A minibinder against lumazine synthase

A tyrosine at the very end of the target chain marked one edge of this binding site, which extended across two helices and the neighbouring strands. The target was 6,7-dimethyl-8-ribityllumazine synthase from Candidatus Pelagibacter sp. HIMB1321.

Target sequence: MKKILFVVANYYKDVSKGLIQSAKKKFSKNYILEIKEVPGVFEIPVLISKHIKRYDGFLALGCVIKGQTPHFDFISQATTNAIMDLSVSSKKPIGNGVITCLNMKQARARRKKGAEAADAVISVLSY

The 74-residue starting binder: MISEAAILVLILYRKLRQAEDQGLNLEAIARRGLKKILEQPDRDEVKKYIDEFKKKYGDDKYLKIMKRVFNELQ

Predicted starting complex, target first:
Amino acid sequence: MKKILFVVANYYKDVSKGLIQSAKKKFSKNYILEIKEVPGVFEIPVLISKHIKRYDGFLALGCVIKGQTPHFDFISQATTNAIMDLSVSSKKPIGNGVITCLNMKQARARRKKGAEAADAVISVLSY
Amino acid sequence: MISEAAILVLILYRKLRQAEDQGLNLEAIARRGLKKILEQPDRDEVKKYIDEFKKKYGDDKYLKIMKRVFNELQ
Repeated sequence: MKKILFVVANYYKDVSKGLIQSAKKKFSKNYILEIKEVPGVFEIPVLISKHIKRYDGFLALGCVIKGQTPHFDFISQATTNAIMDLSVSSKKPIGNGVITCLNMKQARARRKKGAEAADAVISVLSY
Repeated sequence: MISEAAILVLILYRKLRQAEDQGLNLEAIARRGLKKILEQPDRDEVKKYIDEFKKKYGDDKYLKIMKRVFNELQ
């Protein structure tokens, strides 16, 4: 059975819960799902790196809201680059479900992005 | 049989699709990802799998970007 680790930035708890729920719906019973929480999006890549050998795939789940996080575009780019580097070096899929939002209303509307991150992982593992 | 090159090309393809949803620079991500992929021992098969994915998924903009950047890195 394939083991998947959800690494979840839980600063916006309502949004994070929705991302988790939408992602869980995509995984069949043939997957073992585990969840670890971190305070913010910046902590996601290091936790994935720490656990890279114990899991077959990963989801990065979290939310960044413009006007609350300095250098909004920088954080999204830096996280995406770190996840790409880890994914290539380990040859393991890391689905990027870190949503970049203008406000909380948009963040709540985008909780389905957890499912899309899950689809990315599943597509690689089932290839 | 699945090669590591095919897996890496698929990983990058999925990352490009996700990056567009975030409004990020697709060419920059493709360049970074392909530079790392081409450091792997299976680099000669990377073009093969980009071309195979074009047949399987269609020649969409993400695969066009990957092919163009791959050619630039040769």

All structures and binding outcomes here were computed, not measured. Each candidate was made from, and compared with, the best design so far, called the reference. Changes always refer to binder residues.

1. Asp21→Tyr in the first helix came with Ile37→Phe in the second. The aspartate had formed a salt bridge with target Lys113, close to Glu116, and the isoleucine had rested on target Val88. Following these changes, predicted binding was far worse, and no reliable pose emerged. Lost charge pairing or added bulk could have been responsible.

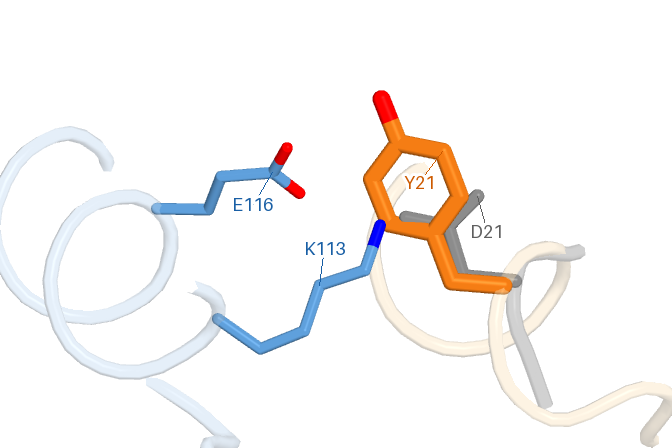
Asp21→Tyr near target Lys113 and Glu116, with the old side chain gray, the new one orange and target residues blue. In every panel, a dashed line is a polar contact in that particular model; only those that persist from model to model count as bonds in the text.

2. Ala6→Glu and Leu8→Glu altered the first helix, where the alanine had touched target Tyr127 and the leucine Val88 and Lys91. The variant was predicted to associate less readily than the reference. Its placement was uncertain, but carboxylates are costly to bury and probably suited these packing positions poorly.

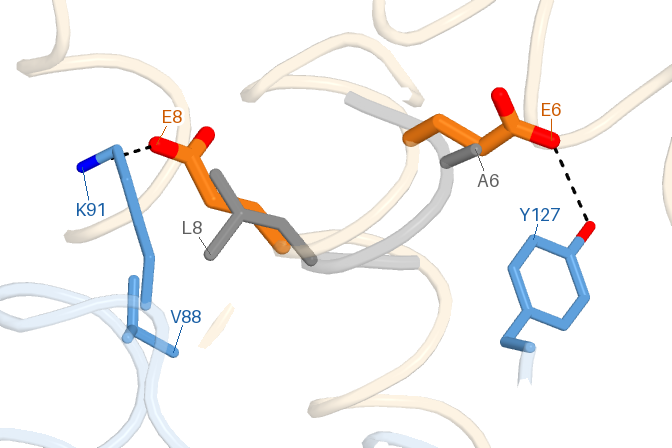
Leu8→Glu and Ala6→Glu with target Val88, Lys91 and Tyr127.

3. Arg32→Leu replaced a second-helix residue that lay against target Asn81 and paired with Asp85, while Tyr57→His replaced a third-helix residue with no steady target contact. Per the model, the pair probably lowered affinity. No dependable pose resulted; losing the salt bridge was a plausible cause, though an effect of His57 on the fold remained possible.

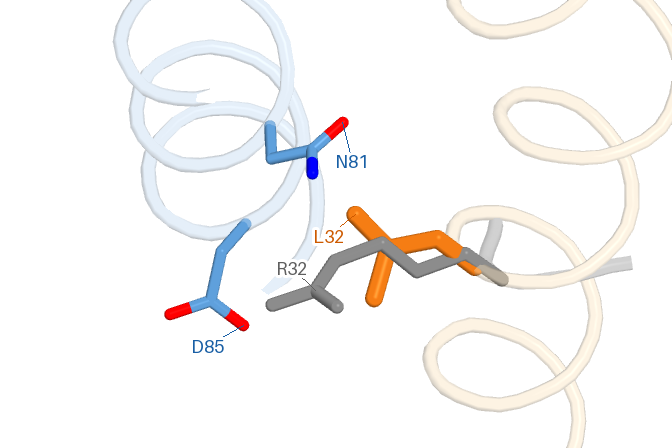
Arg32→Leu near target Asn81 and Asp85.

4. Leu8→Glu was combined with Leu10→Tyr. The leucines had covered target Val88 and Lys91, and Val124 and Tyr127, respectively. The binder's predicted hold was far weaker, and its position unresolved. Glu8 had now appeared in two losses, which cast suspicion on it without isolating it.

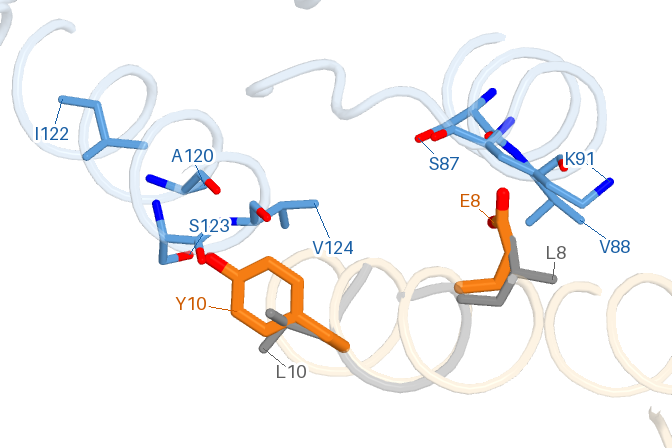
Leu10→Tyr and Leu8→Glu laid onto the reference pose, with target residues including Val88, Lys91 and Val124.

5. Lys36→Trp changed a second-helix residue that had lain across target Asp85 and Val88. This alone was predicted to reduce affinity sharply. There was no trustworthy pose to inspect, but a broad, rigid indole may not have fitted where a flexible chain had.

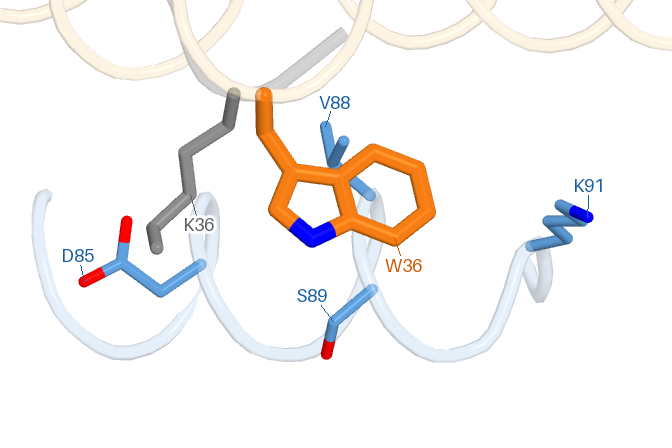
Lys36→Trp near target Asp85, Val88, Ser89 and Lys91.

6. Lys15→Arg altered a first-helix residue that packed against target Ile83 and Met84 and hydrogen-bonded to the Ile94 backbone. It produced roughly equivalent predicted binding and was not kept. Arginine made the same contacts, as might be expected of another long chain with a donor at its tip, although binder Gln22 and Leu24 lost contacts with target Thr80 and Gln77.

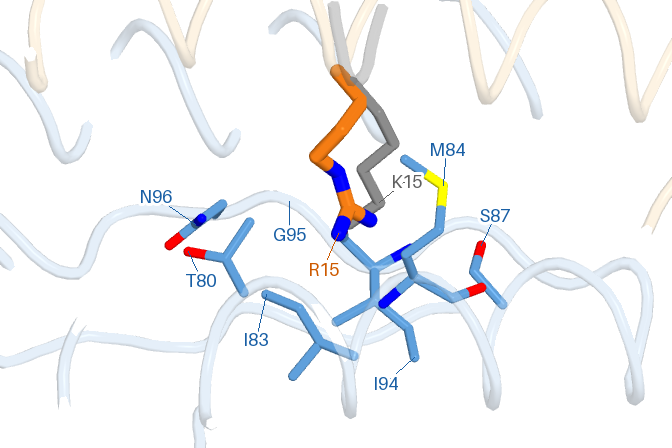
Lys15→Arg among target residues including Ile83, Met84 and Ile94.

7. Gln18→Asn and Gln22→Val shortened two first-helix residues. Gln18 had hydrogen-bonded to the target's Asn96 backbone, and Gln22 to Thr80 and the Val98 backbone. The target was predicted to be bound about as well as before, so the reference stayed. Asn18 preserved its bond, and Val22 reached target Thr100 through its own backbone, suggesting some latitude here.

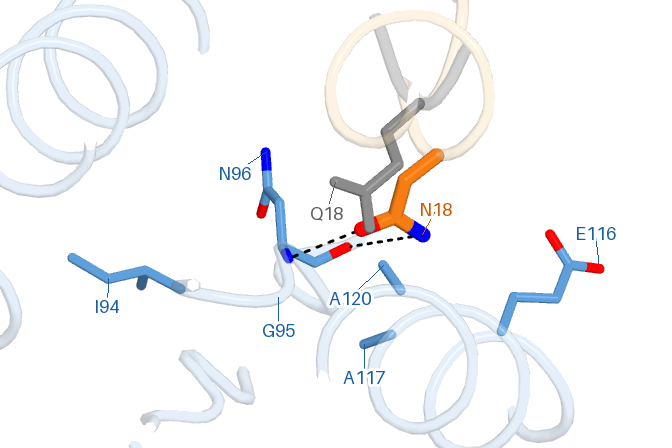
Gln18→Asn beside target Ile94, Gly95 and Asn96.

8. Ile29→Leu moved the branch point of a second-helix side chain that had touched target Thr80. The variant was predicted to associate far more readily and became the reference. Leucine reached Met84 as well as Thr80, probably filling that surface better while also favoring the helix. Hydrogen bonds from binder Gln22 to target Thr80 and from Gln40 to Lys91 disappeared without cancelling the gain.

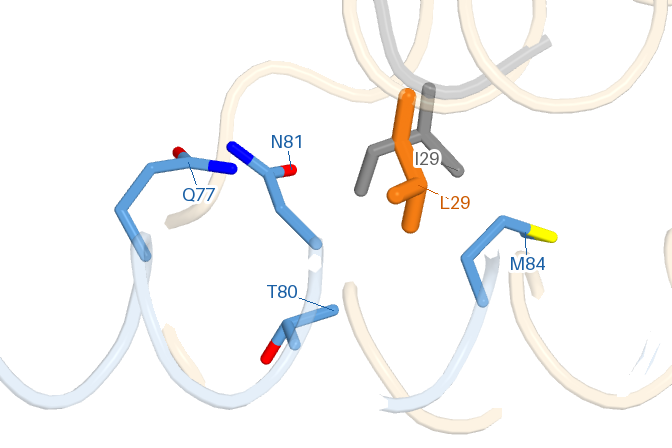
Ile29→Leu with target Gln77, Thr80, Asn81 and Met84.

9. Asp21→Arg and Arg32→Leu replaced the salt-bridge partners of target Lys113 and Asp85. Per the model, affinity probably fell steeply, and no convincing pose was found. Two charge pairs had been removed at once, and Arg21 may also have been repelled by Lys113.

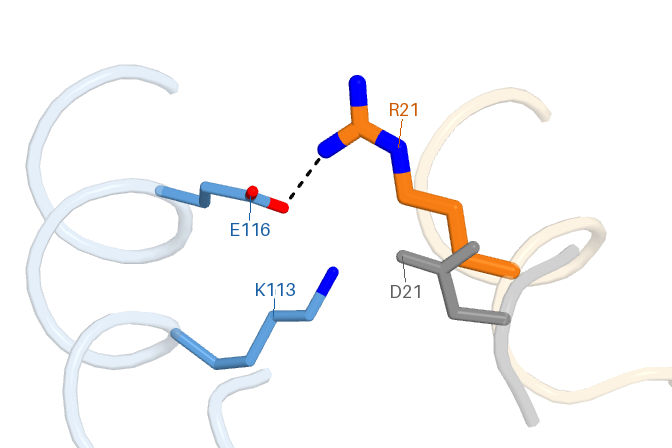
Asp21→Arg near target Lys113 and Glu116.

10. Ala6→Gln came with Gln40→Asn. The alanine had sat against target Tyr127, while the loop glutamine only grazed Lys91. The modelled hold on the target was much weaker. Gln6 packed against Tyr127 and hydrogen-bonded to it, and Asn40 had no steady contact. These contacts did not explain so large a loss.

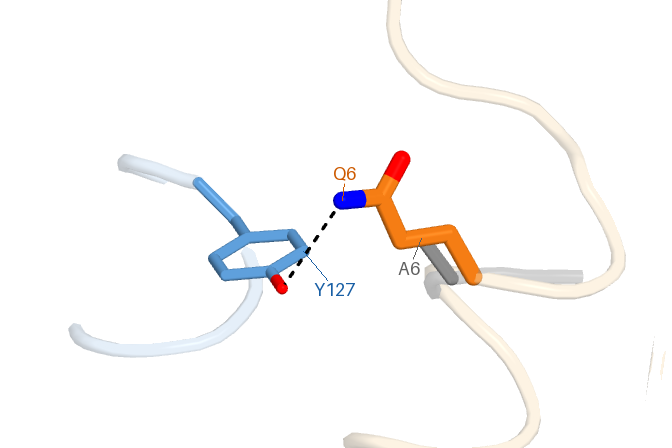
Ala6→Gln beside target Tyr127.

11. Lys15→Tyr and Arg32→Thr replaced the lysine on target Ile83, Met84 and Ile94 and the arginine on Asn81 and Asp85. Together they were predicted to reduce affinity. Tyr15 kept the lysine's contacts and added Thr80 and Asn96, while Thr32 touched Met84 and binder Lys36 took over the pairing with Asp85. However, binder Leu12 lost target Met84 and Arg14 lost its bond to Ser123, so the new packing may have displaced better interactions.

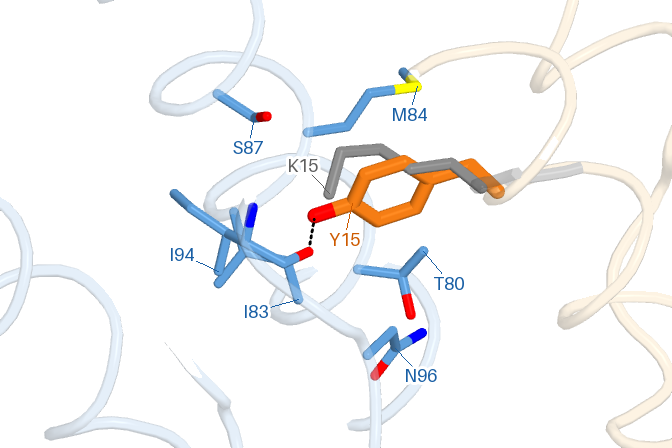
Lys15→Tyr among target Thr80, Ile83, Met84, Ser87, Ile94 and Asn96.

12. Leu29→Phe enlarged the side chain on target Thr80 and Met84. It produced looser predicted binding. The ring touched the same two residues, so with isoleucine and phenylalanine both behind leucine, shape seemed to matter more than hydrophobic bulk.

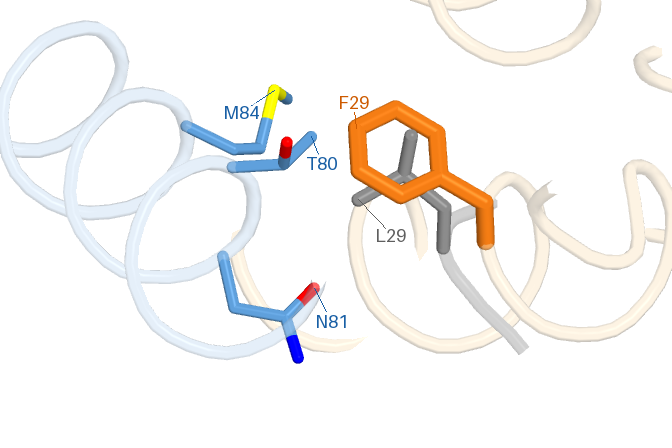
Leu29→Phe with target Thr80, Asn81 and Met84.

13. Ile7→Ala and Arg14→Ala trimmed the first helix. Ile7 had brushed target Lys91 and Val124, and Arg14 had packed on Ala120 and hydrogen-bonded to Ser123. Following these changes, predicted binding was far worse, with no well-defined pose. Two methyl groups presumably covered too little of this surface, and neither could supply the hydrogen bond.

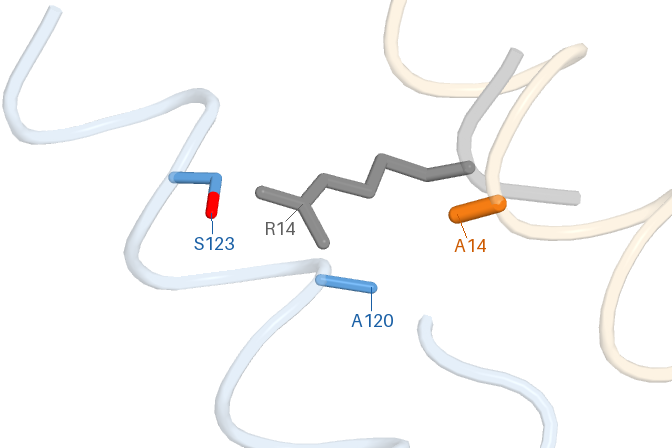
Arg14→Ala near target Ala120 and Ser123.

14. Glu4→Asp shortened the first-helix partner of target Lys91, and Lys36→Leu replaced the residue across Asp85 and Val88. This variant was predicted to associate more readily and became the reference. Both positions kept their partners, salt bridge included. Leucine may have suited Val88 better without tryptophan's bulk, but the contacts did not apportion the gain.

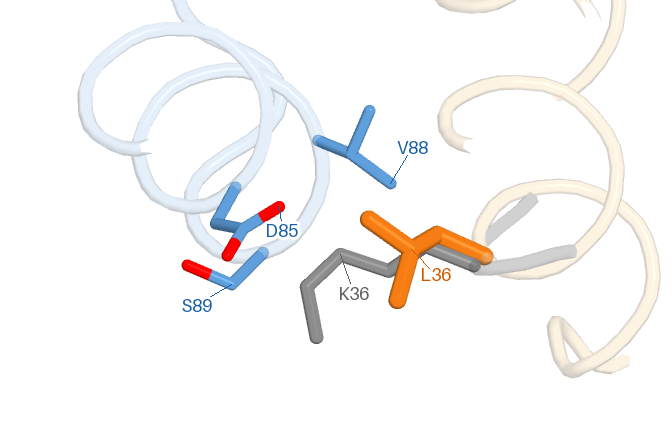
Lys36→Leu with target Asp85, Val88 and Ser89.

15. Leu10→Met and Arg32→His replaced the leucine on target Val124 and Tyr127 and the arginine paired with Asp85. Per the model, they probably lowered affinity greatly. Met10 kept both contacts, while His32 touched Met84 and made only a hydrogen bond to Asp85; binder Ile11 also lost target Pro93. A largely neutral histidine may have been a poor substitute for arginine, though methionine could have contributed.

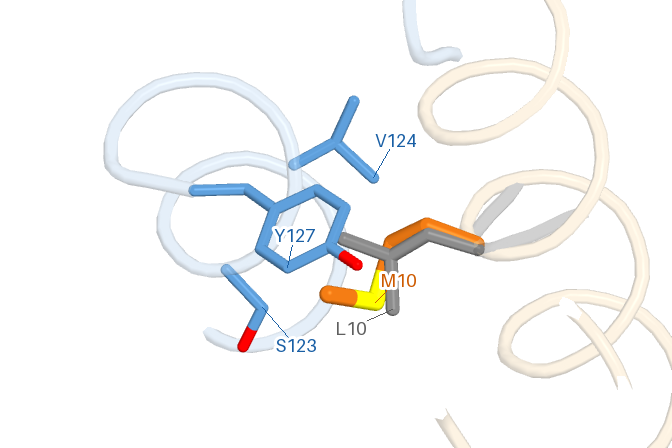
Leu10→Met with target Ser123, Val124 and Tyr127.

16. Leu12→Ile changed a first-helix contact with target Met84, and Gln40→Met changed the loop residue skimming Val88 and Lys91. The predicted hold was stronger, and both were carried forward. Their own contacts stayed much the same, but binder Ile7 settled on target Val124 and Tyr127, and Lys15 gained a bond to Ser87. A small reseating of the helix may have outweighed losses elsewhere, including binder Gln22's bond to target Val98.

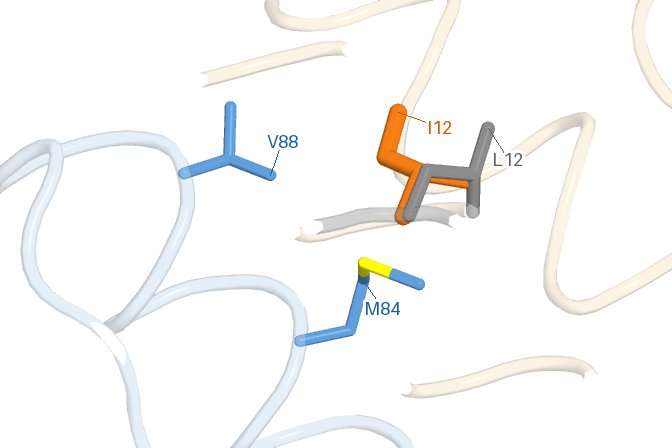
Leu12→Ile with target Met84 and Val88.

17. Gln22→Met replaced a residue by then hydrogen-bonded to target Thr100, and Leu36→Lys restored the original side chain over Asp85 and Val88. The pair was predicted roughly to preserve affinity and was not adopted. Met22 made only glancing contacts, and Lys36 packed as leucine had. Unless the effects cancelled, neither the glutamine's bonds nor the leucine was decisive.

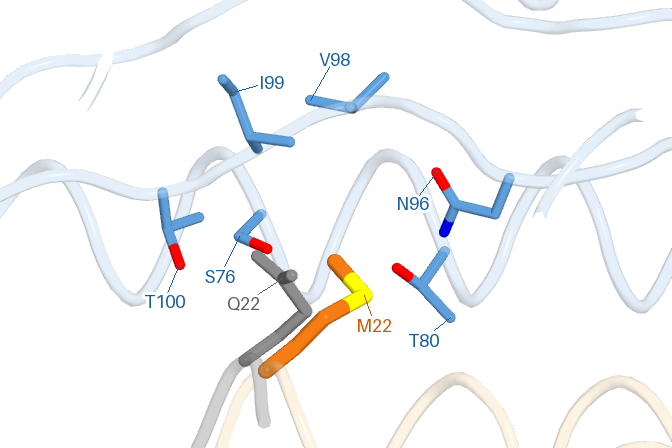
Gln22→Met near target Ser76, Thr80, Asn96, Val98 and Thr100.

18. Arg14→His and Gln18→Ser replaced the residues hydrogen-bonded to target Ser123 and the Asn96 backbone. They produced tighter predicted binding, giving a new reference. His14 kept the Ser123 bond and packed on both Ala120 and Ser123, whereas Ser18 hardly reached Asn96 or Lys113. Binder Gln22 switched its bonding from target Thr100 to the Val98 backbone. The compact ring may have fitted better, but neither change was tested alone.

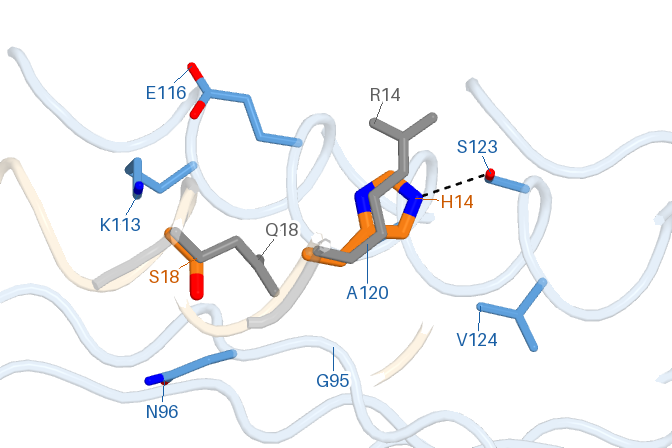
Arg14→His and Gln18→Ser with target residues including Asn96, Lys113, Ala120 and Ser123.

19. Leu8→Met altered the side chain on target Val88 and Lys91. Following it, the target was predicted to be bound about equally well, and leucine was retained. Methionine kept both contacts. Binder Ile7, Ile11 and Ile12 gained some packing, perhaps offset by the loss of binder Asp42's salt bridge with target Lys91.

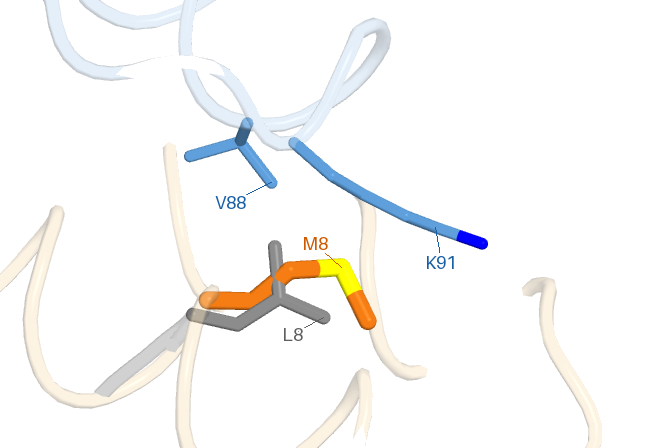
Leu8→Met with target Val88 and Lys91.

The best design was candidate 18, which had a confidently modelled interface and was predicted to bind far better than the start. It carried Glu4→Asp, Leu12→Ile, Arg14→His, Gln18→Ser, Ile29→Leu, Lys36→Leu and Gln40→Met.

Its sequence: MISDAAILVLIIYHKLRSAEDQGLNLEALARRGLKLILEMPDRDEVKKYIDEFKKKYGDDKYLKIMKRVFNELQ

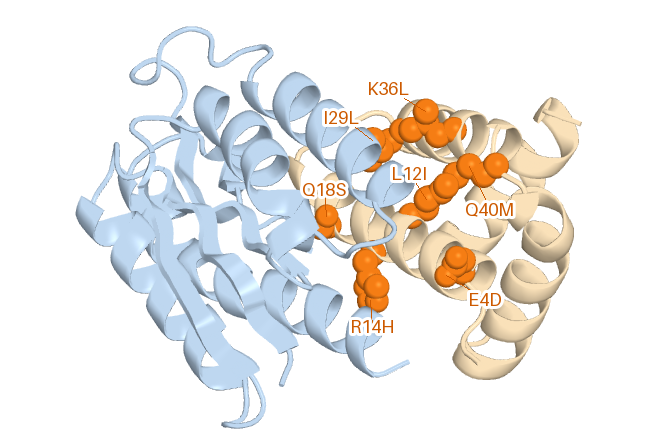
The final complex, with the target pale blue, the binder pale orange and side chains differing from the start as orange spheres.

The predictions favored well-fitted aliphatic packing along this target's helices. The clearest preference was for leucine at binder position 29, over target Thr80 and Met84, with Ile12 also on Met84. Binder Ala6, Ile7, Leu10 and Ile11 covered the region around target Val124 and Tyr127, while Val88 accepted leucine or methionine at position 8 and leucine or lysine at 36.

Around that packing, the favored design kept Asp4 and Asp42 opposite target Lys91, Asp21 opposite Lys113, and Arg32 opposite Asp85. Position 15 suited a long donor, lysine or arginine, reaching the target's Ile94 backbone, and position 14 a residue able to pack on Ala120 and bond to Ser123. Positions 18 and 22 were more forgiving.

The predictions argued most directly against phenylalanine at 29 and tryptophan at 36. Glutamate at 8, polar replacements for Ala6, alanines at 7 and 14, and any substitution tried for Asp21 or Arg32 also accompanied predicted losses, though always alongside another change.